Client: Which surface of the target does this binder cover?

Consultant: It lies across the strands and loops of a bacterial Ig-like domain-containing protein from Bacteroidota, on a surface that mixes aromatic and charged side chains. The fourth strand of the 80-residue minibinder pairs with a target strand, backbone to backbone. Every structure and binding outcome here is computed, with nothing measured experimentally.

Client: Here is the target sequence: MKNLILFIISTTLLLSCTQTKQKEEEQLDKNEQVKDVIGKSVSLSVKPNVFKLSELPDTVTITMTNNTTDTITTGLHYYIEKLENKEWKEISPKDMLFHDLGWQLRPTDTKNFEKKLYKDQISYKVGKYRIVKYYLNSDYQKTKKDFHMYAEFEVE

And here is the starting binder, our current lead: MEIELKVGDKTYHVEIKNRAPGRFVFRLVDLDNLRINTVYFNRSEEKELTPEIIEEGLKKISADVENKDEFIEKVRKRLQ

Predicted structure:
Amino acid sequence: MKNLILFIISTTLLLSCTQTKQKEEEQLDKNEQVKDVIGKSVSLSVKPNVFKLSELPDTVTITMTNNTTDTITTGLHYYIEKLENKEWKEISPKDMLFHDLGWQLRPTDTKNFEKKLYKDQISYKVGKYRIVKYYLNSDYQKTKKDFHMYAEFEVE
Amino acid sequence: MEIELKVGDKTYHVEIKNRAPGRFVFRLVDLDNLRINTVYFNRSEEKELTPEIIEEGLKKISADVENKDEFIEKVRKRLQ
């Protein structure tokens, strides 16, 4: 593992927040997303990531992979956003409860989650969507900081 | 808001957060093993946390806490 992660963490807090105008224009939780470092980050994806509206499944499989040198913890909580007018809008049903067992992912671990799309409560349209999940680093007892990850998909 | 408190022999981190108007998150983390309970509220009419929403959230995230009444009382005191 390169020491780049250590440099990026300290430099990323300042430079990443100022490097892209889009990050400065976002009003939601700007510091919660960990910047992706080459091969040194937590990733989240959905596969397949393109669905026909008429064939939208009831659930999707998202995959979280820990490419860091730290053991991370995640839970079952997620929400769904839709891209509307250049903004991500949350479309998840009201009052969702998630009873989590903390799932630890050691370096290189991968975990799949089956996540409902709530088709009976959400009127899906053609567009771009994402599933949002979180994780905690092993130093959470000290920092109390969580991070958010996104798995994008399209409905066409 | 974040609260750390001890109930019995366990230590908890409680997060009560208004992510956006009407978007409330209650999170309970058992700091000894990182077990997590999360309740998410999506309200269209209530843009701010109210005492009623706070009580409902605390009851839901603490459903499996062994000393639930003590937990809730301690959180209430910290919110004052």
């Amino acid at each position: 593992m390169k020491n780049l992660i250590l440099f990026i963490i300290s430099t990323t807090l300042l430079l990443s927040c100022t490097q892209t105008k889009q990050k400065e224009e976002e009003q939601l939780d700007k510091n919660e997303q960990v910047k992706d470092v080459i091969g040194k980050s937590v990733s989240l994806s959905v596969k397949p990531n393109v669905f026909k509206l008429s064939e939208l499944p009831d659930t999707v499989t998202i995959t979280m992979t820990n490419n860091t040198t730290d053991t991370i913890t995640t839970g079952l909580h997620y929400y769904i956003e839709k891209l509307e007018n250049k903004e991500w809008k949350e479309i998840s049903p009201k009052d969702m409860l998630f009873h989590d067992l903390g799932w630890q992912l050691r370096p290189t671990d991968t975990k799949n989650f089956e996540k409902k799309l709530y088709k009976d409560q959400i009127s899906y349209k053609v567009g771009k969507y994402r599933i949002v999940k979180y994780y905690l680093n092993s130093d959470y007892q000290k920092t109390k900081k969580d991070f958010h990850m996104y798995a994008e998909f399209e409905v066409e | 808001m974040e609260i750390e408190l001890k109930v019995g022999d366990k230590t908890y981190h409680v997060e009560i957060k208004n992510r956006a108007p009407g978007r409330f998150v209650f999170r309970l983390v058992d700091l000894d093993n990182l077990r997590i309970n999360t309740v998410y509220f999506n309200r269209s009419e209530e843009k701010e946390l109210t005492p009623e929403i706070i009580e409902e959230g605390l009851k839901k995230i603490s459903a499996d806490v062994e000393n639930k009444d003590e937990f809730i009382e301690k959180v209430r005191k910290r919110l004052q």

What happens with Arg35Trp, in the binder's fourth strand?

Consultant: Predicted binding is reduced. Arg35 rests against the target's Leu101, whereas the tryptophan candidate has no reliable modelled placement. A bulky, rigid ring may fit this spot less well than a flexible chain. Arg35 stays.

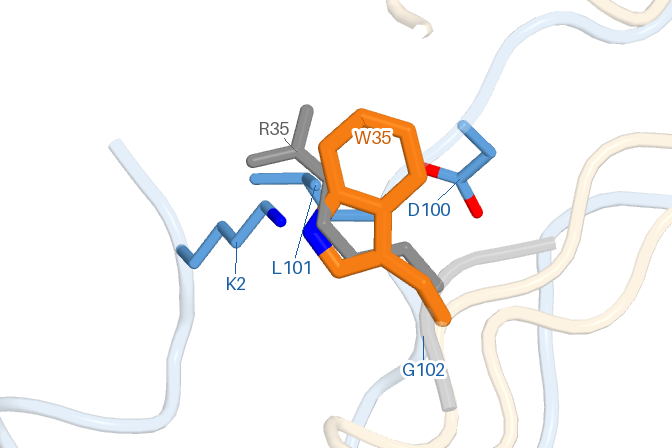
Arg35Trp near target Asp100, Leu101 and Gly102, with the old side chain gray, the new one orange and target residues blue. Only one of the repeated predictions is pictured each time, with dashes for its possible hydrogen bonds; some don't hold up in repeat predictions, and the text doesn't count them.

Client: How about Val29Phe, in the third strand?

Consultant: This also reduces predicted binding. Valine sits against the target's Tyr140, and with phenylalanine the binder's position becomes uncertain. The space may be too tight for a ring, and the current lead keeps valine.

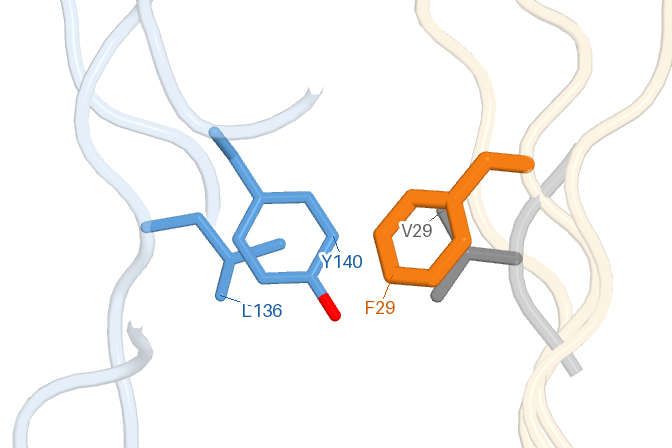
Val29Phe beside target Leu136 and Tyr140.

Client: And Glu15Asn in the second strand, with Tyr40Arg in the fourth?

Consultant: Predicted binding is unchanged, so neither is kept. Asn15 removes a negative charge near the target's Asp146 but makes no lasting contact. Arg40 trades tyrosine's hydrogen bond to target Glu90 for a salt bridge and preserves the backbone pairing. It also meets target Tyr79, while binder Arg19 stops leaning on that ring. These exchanges may cancel out.

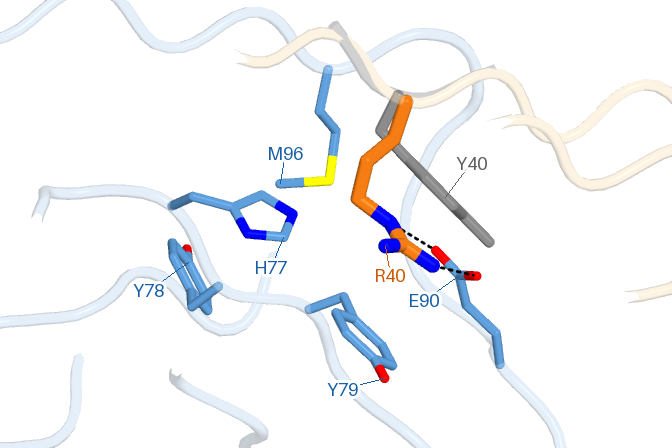
Tyr40Arg near target Tyr79, Glu90 and Met96, with the old binder laid onto the new pose.

Client: What do Arg23Val and Val29Ser do, both in the third strand?

Consultant: They reduce predicted binding and are dropped. No dependable complex emerges. Valine cannot reproduce Arg23's salt bridge to target Glu90, and serine offers target Tyr140 less nonpolar surface than Val29 does. Either could be responsible.

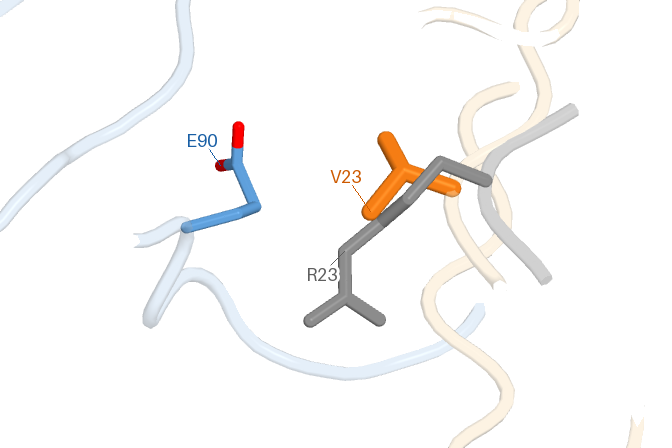
Arg23Val beside target Glu90.

Client: How does the fourth strand take Ile36Phe with Asn42Ser?

Consultant: Predicted binding stays about the same. Phe36 reaches further, adding target Thr73, Gly102 and Leu136, but loses isoleucine's backbone hydrogen bond with Asp100. Ser42 still touches target Lys94, without asparagine's bond to the Ser92 backbone. Broader packing may offset lost hydrogen bonds. The current lead stands.

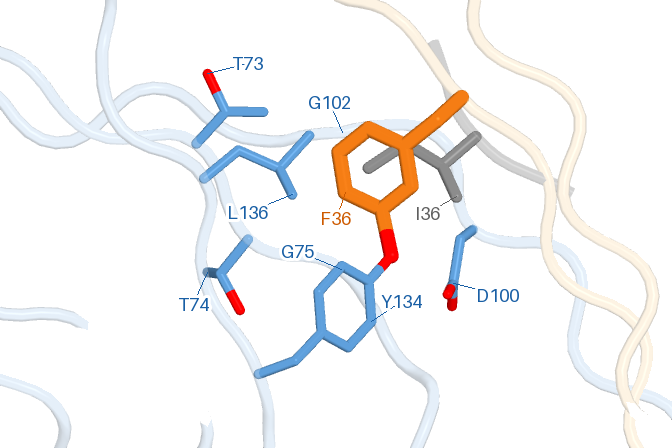
Ile36Phe among target Thr73, Asp100, Gly102, Tyr134 and Leu136.

Client: What about His13Arg and Arg19Lys, in the second strand?

Consultant: Predicted binding is reduced, and this candidate, which cannot be placed with confidence, is set aside. In the current lead, His13 hydrogen-bonds to target Tyr140, while Arg19 bonds to target Tyr79 and pairs with Glu90. Lysine preserves the charge, so the trouble may be its different geometry or the longer side chain at 13.

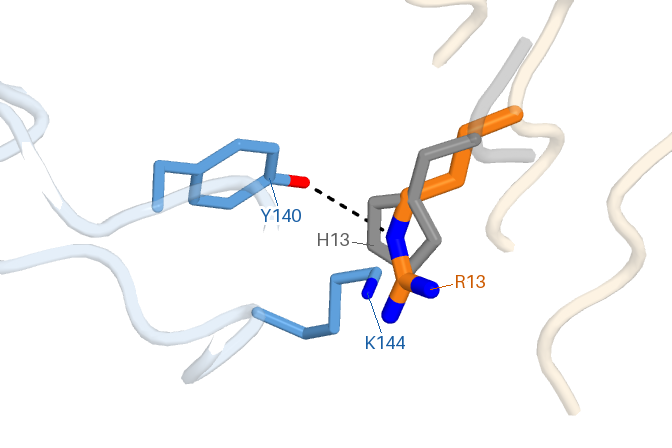
His13Arg beside target Tyr140 and Lys144.

Client: Suppose Arg27Leu in the third strand comes with Asp64Ala in a loop?

Consultant: The pair reduces predicted binding and is not retained. Arg27 lies against target Tyr134 and forms a salt bridge with Asp146, and Asp64 hydrogen-bonds to target His99. Nonpolar replacements cannot supply those polar links, which may explain why no clear arrangement appears.

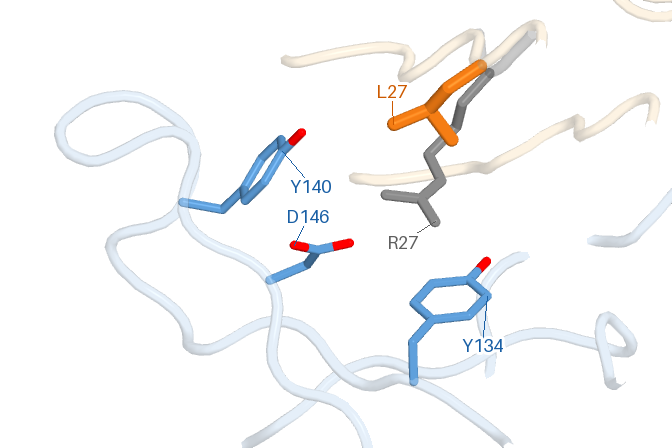
Arg27Leu near target Tyr134, Tyr140 and Asp146.

Client: And His13Arg together with Tyr40Met?

Consultant: Again predicted binding is reduced, with no trustworthy placement, so the starting design remains the current lead. Methionine lacks the hydroxyl that Tyr40 offers target Glu90. His13Arg is suspect because both candidates carrying it fare poorly, but neither isolates it.

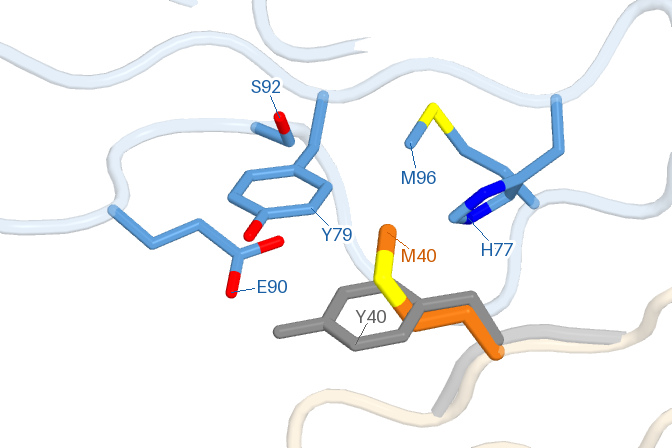
Tyr40Met near target Glu90 and Met96, with the candidate laid onto the earlier design's pose.

Client: What comes of Asn37Leu, in the fourth strand?

Consultant: It leaves predicted binding unchanged. Asparagine only grazes the target strand, while leucine settles against its His99 and Asp100. Elsewhere, a hydrogen bond to target Tyr140 passes from binder His13 to Glu15, and binder Leu34 leaves target Thr73. Contacts seem merely redistributed, and the replacement is not kept.

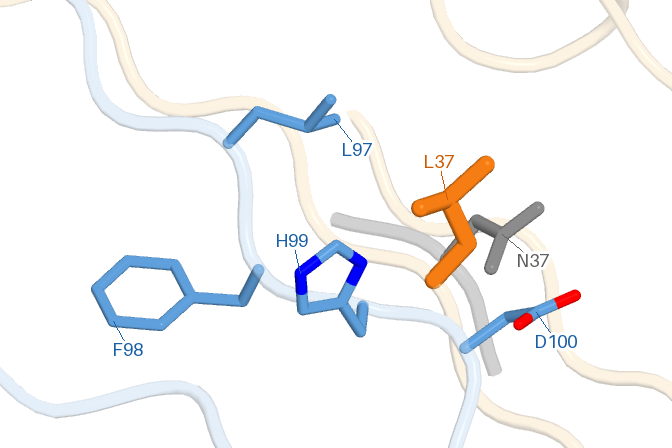
Asn37Leu alongside target Phe98, His99 and Asp100.

Client: How about Phe41Tyr, in the same strand?

Consultant: Predicted binding is greatly improved, making this the current lead. Phe41 touches target Asp95, but Tyr41 nestles against Tyr79, Met96 and Phe98 and forms a backbone hydrogen bond with Met96. The binder shifts: its Leu34 reaches target Tyr140, its Val39 takes over from Thr38 at target His77, and its Ile36 loses the backbone bond to target Asp100.

The added hydroxyl apparently favors a different alignment of the paired strands, giving the ring a more hydrophobic seat. The contacts do not show how the hydroxyl itself does this.

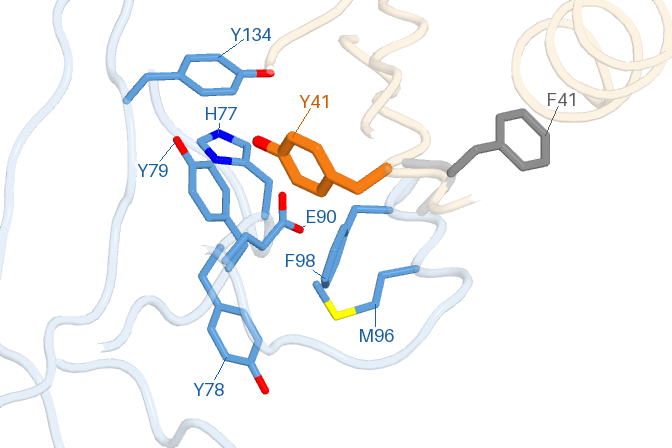
Phe41Tyr among target His77, Tyr79, Met96 and Phe98.

Client: From there, what about Leu34Phe in the fourth strand and Ser62Val in the first helix?

Consultant: Predicted binding is sharply reduced, and both are discarded. Leu34 fits against target Thr73, Ser138 and Tyr140, while Ser62 has no consistent target contact. The candidate lacks a reliable placement. Phenylalanine may crowd that site, though valine could also disturb the binder's helix.

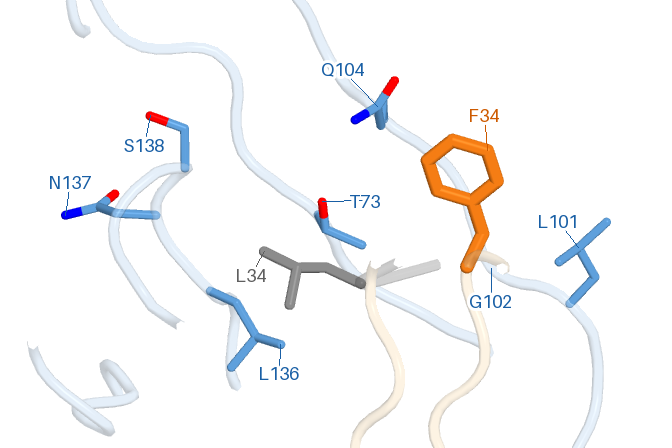
Leu34Phe near target Thr73, Leu136 and Ser138, with the candidate laid onto the earlier design's pose.

Client: What follows from Asn37His and Asn42Leu, both in the fourth strand?

Consultant: Together they improve predicted binding and join the current lead. Where Asn37 only brushes the target, His37 makes a backbone hydrogen bond with Asp100. Leu42 gives up asparagine's bond to target Asp95 and makes little contact. Binder Leu34 also gains a backbone bond to target Thr73, and binder Val29 reaches target Leu136. Better strand pairing is a plausible cause, but neither replacement can take sole credit.

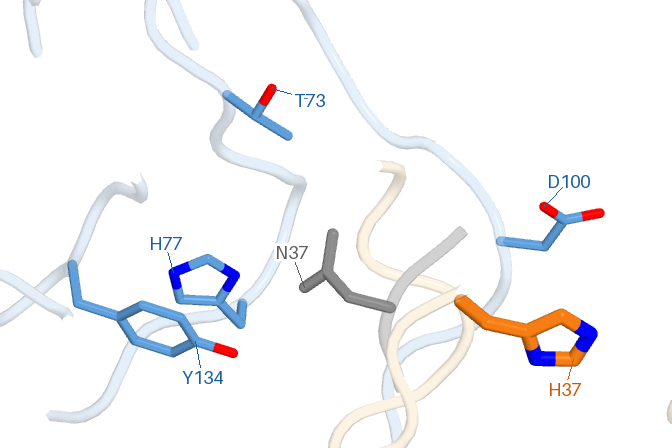
Asn37His near target His77, Asp100 and Tyr134.

Client: And Leu34Pro with Leu42Arg, along that strand?

Consultant: There is a large reduction in predicted binding, with no convincing complex, so both leucines stay. Proline has no backbone NH and suits strands poorly, so it may disrupt Leu34's bond to target Thr73 and its fit against Ser138 and Tyr140. Leu42 hardly meets the target, but an effect of arginine there cannot be excluded.

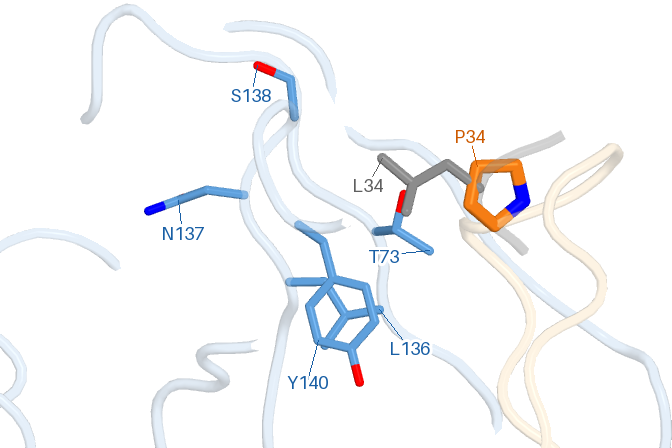
Leu34Pro near target Thr73, Ser138 and Tyr140, with the candidate laid onto the earlier design's pose.

Client: What if Arg27Leu is paired with Ile36Thr?

Consultant: Predicted binding is reduced, and the current lead holds. Leu27 loses arginine's salt bridge to target Asp146 and its hydrogen bonds to Tyr134 and Tyr140. Thr36 only skims target Asp100, whereas isoleucine covers Thr73, Thr74, Tyr134 and Leu136. Both the lost charge pairing and the lost nonpolar cover could matter.

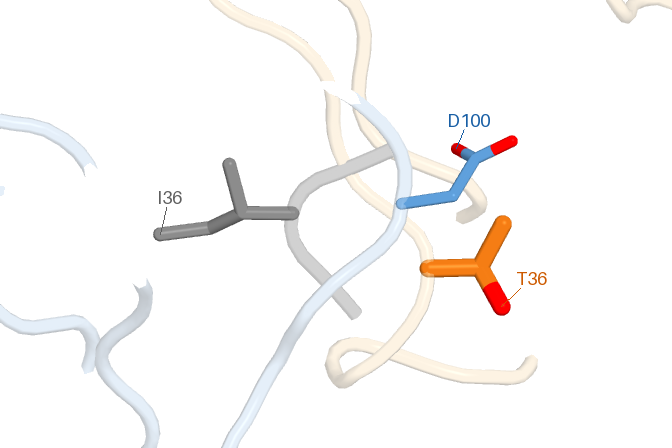
Ile36Thr near target Asp100, with the old binder laid onto the new pose.

Client: How do Glu15Val in the second strand and Arg43Gly in the fourth fare?

Consultant: Predicted binding is improved, and this candidate becomes the current lead. Val15 scarcely touches the target but removes a negative charge near its Asp146. Gly43 keeps the backbone bond with target Lys94 while shedding arginine's other contacts, and binder Arg23 takes over bonding to the target's Ser92 backbone.

Relief of repulsion near Asp146 or Lys94 may help. However, the earlier candidate with Glu15Asn also removes that negative charge without a net gain, so the cause remains open.

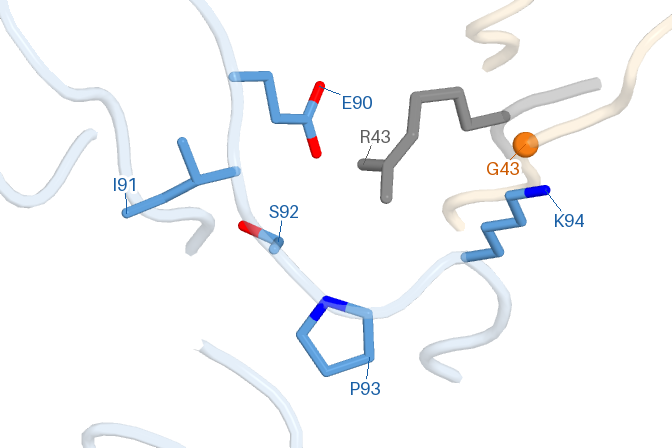
Arg43Gly beside target Ser92, Pro93 and Lys94.

Client: What about Arg19His, in the second strand?

Consultant: Predicted binding is essentially unchanged, so Arg19 stays. Histidine still lies against target Tyr79 and replaces the salt bridge to Glu90 with a hydrogen bond, which seems to serve about as well.

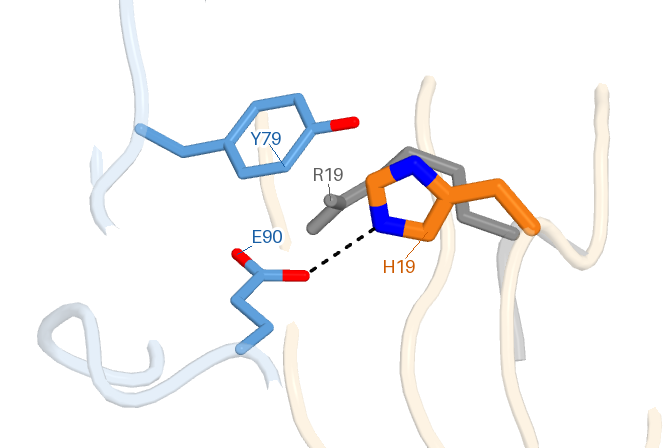
Arg19His beside target Tyr79 and Glu90.

Client: Which design comes out best overall?

Consultant: The one carrying Glu15Val, Asn37His, Phe41Tyr, Asn42Leu and Arg43Gly. Its predicted binding is greatly improved over the start, and its interface is modelled with confidence.

Its sequence is: MEIELKVGDKTYHVVIKNRAPGRFVFRLVDLDNLRIHTVYYLGSEEKELTPEIIEEGLKKISADVENKDEFIEKVRKRLQ

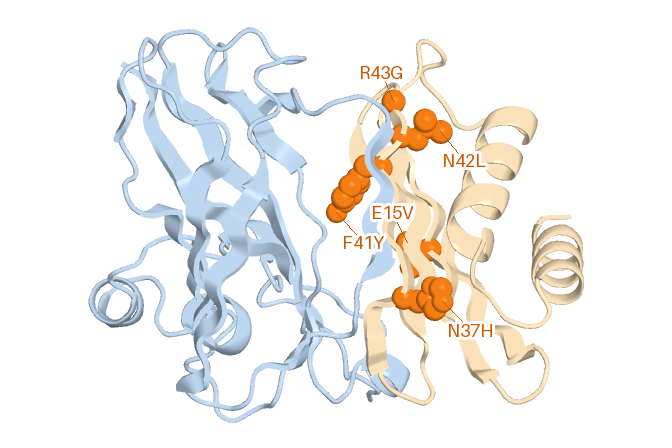
The whole final complex, with the target pale blue, the binder pale orange and side chains that differ from the start as orange spheres.

Client: So what does this target want from a binder?

Consultant: The predictions favor a binder strand whose backbone at positions 37, 39, 41 and 43 pairs with target Asp100, Phe98, Met96 and Lys94. The clearest preference is tyrosine at 41, seated against target Tyr79, Met96 and Phe98. Aliphatic side chains at binder positions 29, 34 and 36 cover the target patch around Thr73, Leu136 and Tyr140.

Around these, the favored design has Arg27 facing target Asp146, Arg23 facing target Glu90, and His13 bonding to target Tyr140. Either arginine or histidine serves at 19. Binder His37 with Leu42, and Val15 with Gly43, are supported only as pairs.

The predictions argue against large rings at 29 and 35, at least in the starting alignment. More tentatively, since these come with other replacements, they disfavor phenylalanine or proline at 34, threonine at 36, arginine at 13, and nonpolar substitutes for the arginines at 23 and 27.